Researcher: The target is a putative bacterial ribosomal-protein-serine acetyltransferase: MSYSNYLNNTSYSLNGFQVTPMRESDIYLIKDWRNAQLDVLRQTKLISNEDQSNYYQSVVKSSFEKEQPSIMLFSFLHLGECIGYGGLTNIHWQDKRVELSFLVNPVHTRDPEIYERDFKHFIELMKEITFKELGFNRIFTETYDIREKHIRILESCGFILEGRMRSHVCINGIFVDSLIHGILNKDYEF

The starting design is a 66-residue minibinder: SQEEFDRVMEDLVGAEDRGDREKILFLLRSYRKRSSEDAFYDLLMEFKERMGLSLQEAEAIEREVD

Backbone model:
Amino acid sequence: MSYSNYLNNTSYSLNGFQVTPMRESDIYLIKDWRNAQLDVLRQTKLISNEDQSNYYQSVVKSSFEKEQPSIMLFSFLHLGECIGYGGLTNIHWQDKRVELSFLVNPVHTRDPEIYERDFKHFIELMKEITFKELGFNRIFTETYDIREKHIRILESCGFILEGRMRSHVCINGIFVDSLIHGILNKDYEF
Amino acid sequence: SQEEFDRVMEDLVGAEDRGDREKILFLLRSYRKRSSEDAFYDLLMEFKERMGLSLQEAEAIEREVD
């Protein structure tokens, strides 16, 4: 079963929000959402249905039963309906650190209160999985310094700015910085 | 209890069939006070599923219960 070597539950819930190992039924919505938000992703090309299906079958599904997978990806649900996805990437088992990734339906990004609600719940669920279930030490993020709301939410959830990579990316012909934030297990309350 | 959950669900379905929004909110608020947050959201999600409510409709109910 998906990630059952490490996760005690088939899903994790908080106040009507849930994460569950990425469901095949969600992957084409996720593709559409990714294609609509290229300016905040490292993605440089539009993804076809075939590209997405291949990635799910070869990377996501293969991670479900893998010993020490390098990714754990989840469908993100509100009241049972997929509203986004994300998870743990760049999982480093020896150093016990993970990178957090998160993306929601673009419609949700247009209302700051909805986006904050969504992202805060996702962050709390990822803290539970990373710190409580896996016993890992650290979650970090890389965020383009055009995402002011995203950055404020991270910091309100206990993430601390650790570095600025100057002119790290070029988005629509404009060079922007990329920010590194991190949070540690010792700051997490069970 | 599952028995209480099932009974409240039957009442919710009946209230929805009659278009009785005030009764729906009363039932949901009452159940929330007597139960856990997890049980409340289980009830709301089951109600959404049984009645075929959109996410937007269910979110509106969630906000009004608050």

Where does it sit?

Modeller: Its third and fourth helices meet target loop residues Asn15, Gly16 and Leu79, strand residues His78 and Glu81, and helical Arg117. All structures and outcomes here are computed predictions, plausible but unverified by measurement.

Researcher: Binder Tyr41 rests against target Asn15, Gly16 and Leu79, and binder Leu55 against target Leu79 and Glu81. Is Y41F+L55F going to bind worse?

Modeller: Yes, it is predicted to, with no reliable placement on the target. The missing hydroxyl or the bulkier ring at 55 could be responsible.

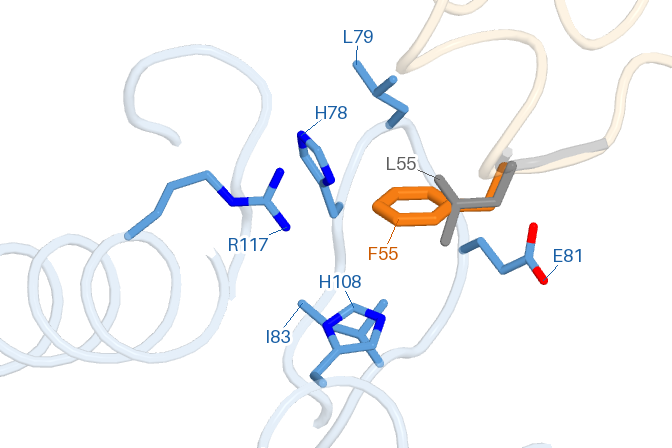
L55F overlaid on the earlier pose, with the old side chain gray, the new one orange, and target residues including Leu79 and Glu81 blue. Throughout, dashed lines are the polar contacts of just the one model drawn; the description keeps to bonds found in a majority of the models.

Researcher: Binder Lys48 forms a salt bridge with target Glu81, and binder Glu62 hydrogen-bonds to target His78. Does K48E+L55I+E62D improve complementarity?

Modeller: No, predicted binding worsens, and the docking is uncertain. Glutamate at 48 may repel target Glu81, though the other substitutions could contribute.

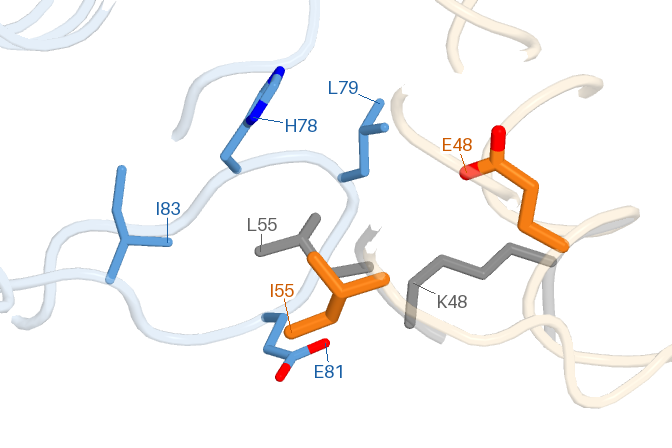
L55I and K48E on the earlier pose, beside target Leu79 and Glu81.

Researcher: Binder Leu44 touches target Leu79, while binder Glu59 lies against and hydrogen-bonds to target His78 and pairs with target Arg117. Is L44Q+E59D neutral?

Modeller: No, it is predicted to be detrimental, leaving no clear binding arrangement. Glutamine may suit the nonpolar contact less, and aspartate may fall short of its partners.

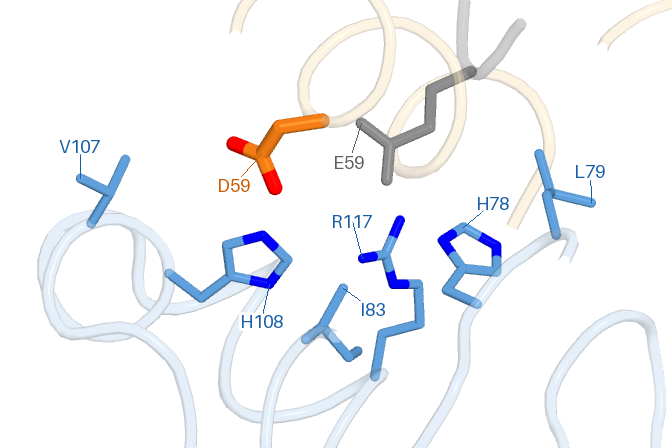
E59D on the earlier pose, with target His78 and Arg117.

Researcher: How would L44F+E62F, replacing side chains that touch target Leu79 and His78 respectively, change engagement?

Modeller: It weakens modelled engagement, and no dependable pose emerges. The rings may be hard to accommodate, and phenylalanine cannot supply glutamate's hydrogen bond.

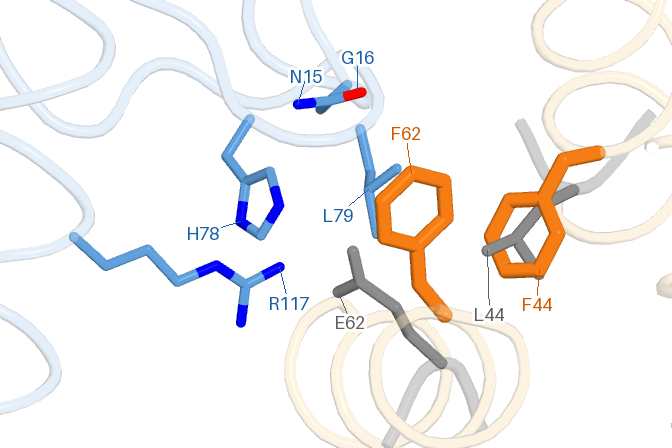
E62F and L44F with target His78, Leu79 and Arg117.

Researcher: Binder Glu37 grazes target Asn15. Will E37D+L55T, which also replaces the leucine against target Leu79 and Glu81, bind worse?

Modeller: Yes, worse in the prediction, with its position unresolved. Small, polar threonine may cover that patch poorly. The starting design remains the running best.

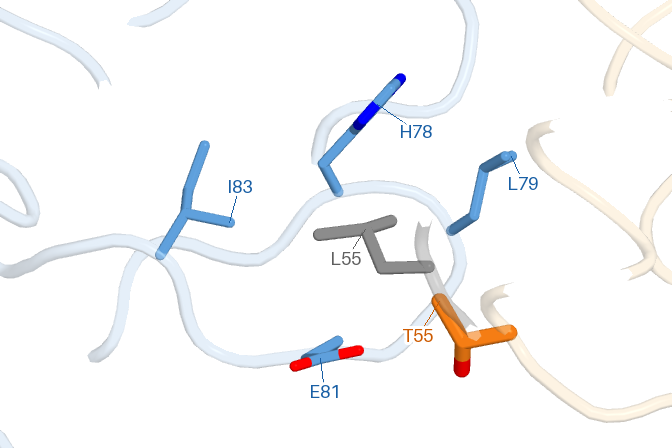
L55T with target His78, Leu79 and Glu81.

Researcher: Binder Met45 leans on target Leu79. Does M45K+E59M, which also replaces the partner of target His78 and Arg117, improve the fit?

Modeller: Yes, predicted binding improves, making this the running best. Binder Lys45 contacts target Leu79 and Gly80, and binder Met59 lies against target His78 and Ile114. Binder Glu62 trades its hydrogen bond for a salt bridge to target Arg117, binder Leu55 gains target His78, and binder Tyr41 loses target Leu79. Flexible, nonpolar methionine plausibly suits the histidine and isoleucine surface, but neither substitution is isolated.

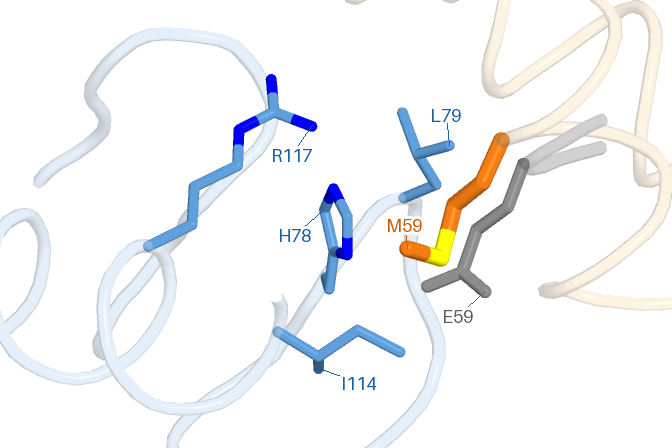
E59M with target His78, Ile114 and Arg117.

Researcher: Binder Lys45 now meets target Leu79 and Gly80, binder Gln56 brushes target His108, and binder Ala60 has no lasting contact. Is K45H+Q56E+A60S neutral?

Modeller: No, it is computed to be detrimental. Histidine keeps both contacts, and binder Lys48 gains a hydrogen bond to the backbone of target Leu79. Neither 56 nor 60 holds the target. The contacts don't explain the decline.

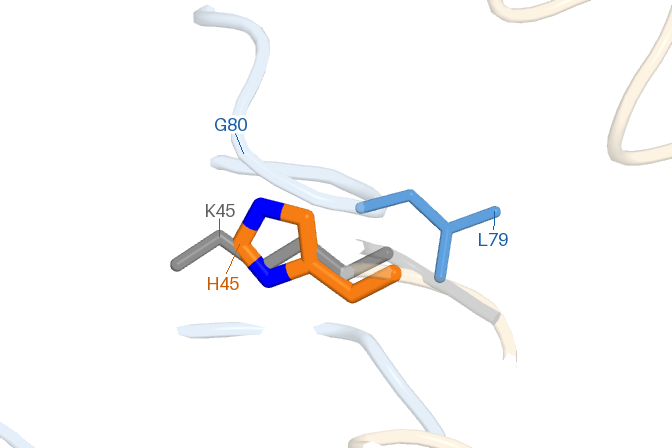
K45H beside target Leu79 and Gly80.

Researcher: K45N+M59L+E62I replaces the lysine on the target's loop, the methionine on its His78 and Ile114, and the glutamate paired with its Arg117. How does engagement change?

Modeller: Predicted engagement weakens greatly, without a trustworthy pose. Isoleucine cannot form the salt bridge, and the shorter side chains at 45 and 59 may pack less well.

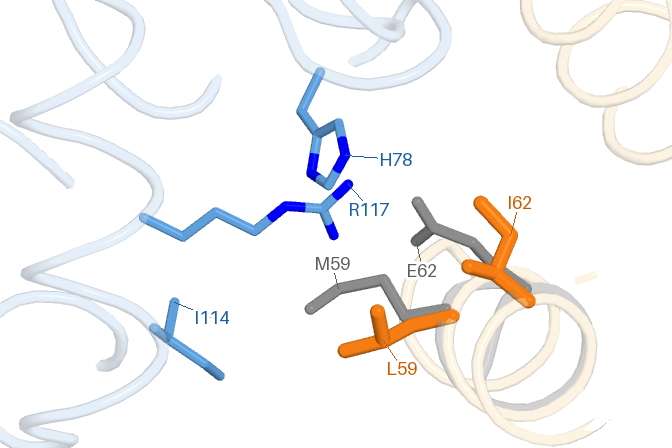
M59L and E62I on the earlier pose, with target His78, Ile114 and Arg117.

Researcher: In the running best, binder Tyr41 covers target Asn15 and Gly16 and hydrogen-bonds to target Arg117. Will Y41Q+L44E+Q56R, also altering the contact with target Leu79 and the brush with His108, bind worse?

Modeller: Yes, it is expected to bind far worse, and its placement is unclear. Replacing aromatic and aliphatic surfaces with polar groups probably costs packing.

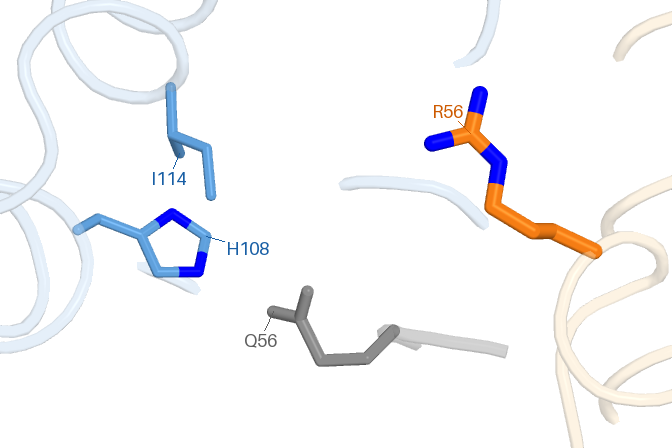
Q56R on the earlier pose, with target His108 and Ile114.

Researcher: Binder Leu28, in the second helix, has no stable target contact, and binder Glu37 only skims target Asn15. Does L28M+E37N improve complementarity?

Modeller: Yes, modelled binding improves, and this mutant becomes the running best. Binder Asn37 hydrogen-bonds to target Asn15, while binder Met28 gains no steady partner. An amide can both donate and accept hydrogen bonds, which may help, though L28M could contribute indirectly.

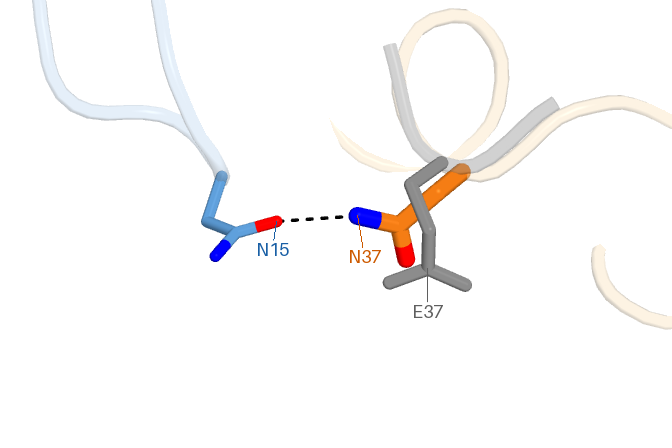
E37N beside target Asn15.

Researcher: Binder Leu55 now spans target His78, Leu79 and Glu81, with binder Lys45 still on target Leu79 and Gly80. Is K45L+L55T neutral?

Modeller: No, it is predicted to be strongly detrimental, with no settled docking. Threonine may again offer too little nonpolar surface, but K45L could also matter.

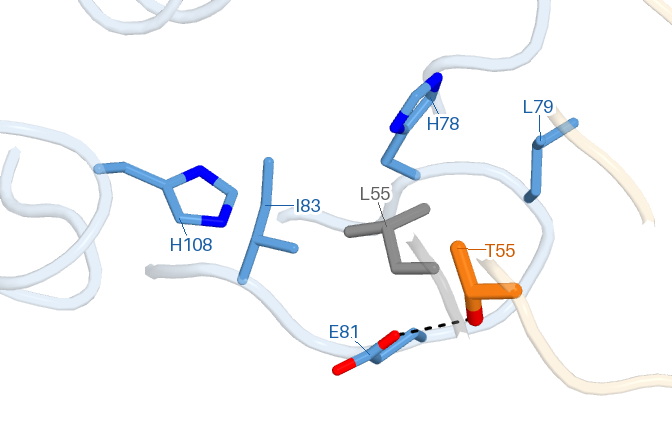
L55T with target His78, Leu79, Glu81 and Ile83.

Researcher: How would Y41D+L55F change engagement, replacing that same leucine and the ring over target Asn15 and Gly16?

Modeller: Computed engagement weakens sharply, and the new contacts are uncertain. Aspartate lacks tyrosine's broad packing face, and phenylalanine may crowd position 55.

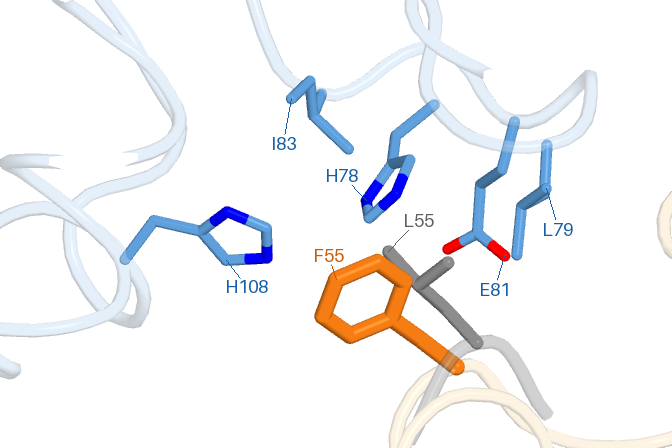
L55F on the earlier pose, with target His78, Leu79 and Glu81.

Researcher: L55R+E62A replaces the leucine over target Leu79 and the partner of target Arg117. Is it going to bind worse?

Modeller: Yes, far worse by prediction, with no convincing pose. Alanine cannot keep the salt bridge, and arginine may fit the leucine's spot poorly despite nearby target Glu81.

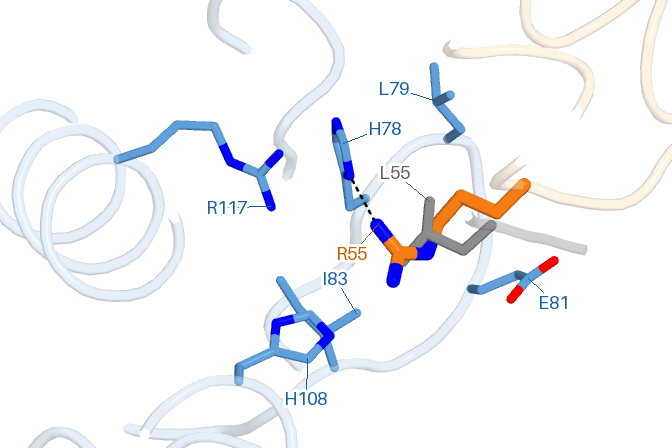
L55R with target His78, Leu79, Glu81 and Arg117.

Researcher: Binder Tyr41 and Lys45 touch the two target loops, and binder Lys48 pairs with target Glu81. Does Y41F+K45S+K48R improve the fit?

Modeller: No, predicted binding worsens greatly. Phenylalanine keeps target Asn15 and Gly16 and adds Leu79. Arginine keeps the salt bridge and hydrogen-bonds to that leucine's backbone. However, serine touches target Leu79 without reaching Gly80, and binder Met59 loses target Ile114. Those losses may outweigh the gains.

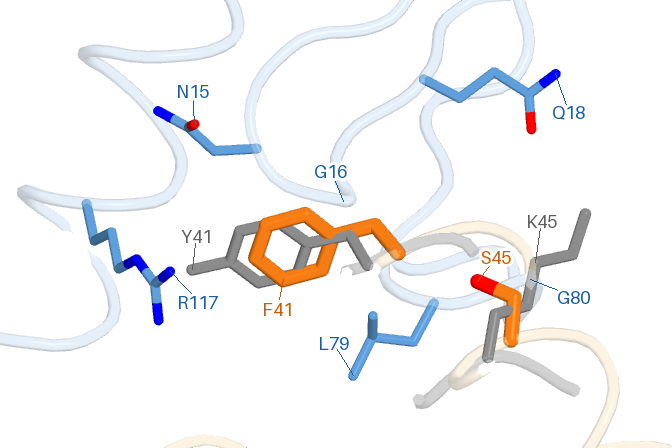
Y41F and K45S with target Asn15, Gly16, Leu79 and Gly80.

Researcher: Binder Ala58 scarcely reaches target Leu79. Is K48M+A58L, which also replaces the partner of target Glu81, neutral?

Modeller: No, it is modelled as highly detrimental and cannot be placed reliably. Methionine lacks the charge for a salt bridge, and leucine may be too bulky at 58.

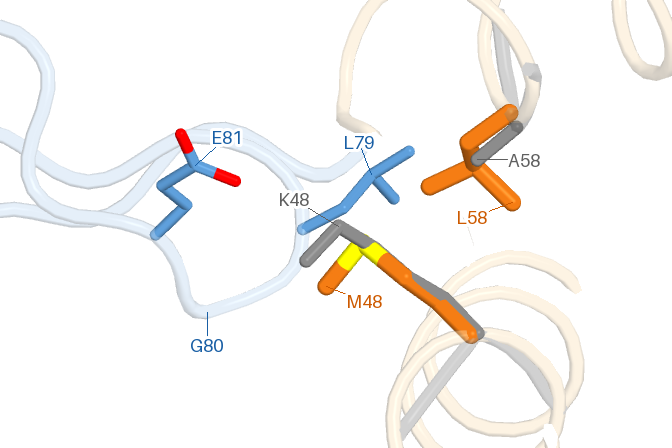
K48M and A58L on the earlier pose, with target Leu79, Gly80 and Glu81.

Researcher: Binder Glu16, Lys23 and Asp42, in the first, second and third helices respectively, make no persistent target contact. How would E16H+K23E+D42E change engagement?

Modeller: It strengthens predicted engagement and becomes the running best. The new residues have no steady target partners either, so contacts don't explain the gain.

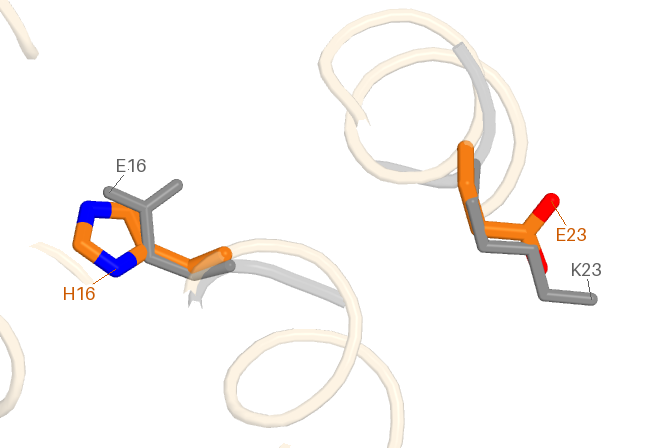
E16H and K23E, with no target residue near enough to draw.

Researcher: Which design is best overall?

Modeller: The one carrying E16H+K23E+L28M+E37N+D42E+M45K+E59M, predicted to be far better than the start, with a confidently modelled interface: SQEEFDRVMEDLVGAHDRGDREEILFLMRSYRKRSSNDAFYELLKEFKERMGLSLQEAMAIEREVD

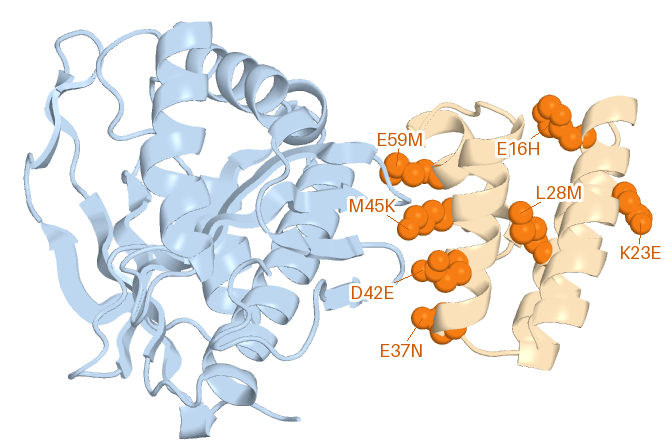
The whole final complex, with the target pale blue, the binder pale orange, and side chains that differ from the start as orange spheres.

Researcher: What does this target want from a binder?

Modeller: The predictions favor nonpolar packing around target His78 and Leu79, supplied by binder Leu44, Leu55 and Met59, with the methionine extending to target Ile114. They favor a long lysine at 45 reaching target Gly80, tyrosine at 41 over target Asn15 and Gly16, and an amide at 37 for hydrogen bonding. Two salt bridges complete the interface, binder Lys48 to target Glu81 and binder Glu62 to target Arg117.

They disfavor mutants that remove those charges, lose the ring at 41, or exchange either leucine for something polar, aromatic or differently branched. Because the substitutions always come in groups, each positional preference remains an inference.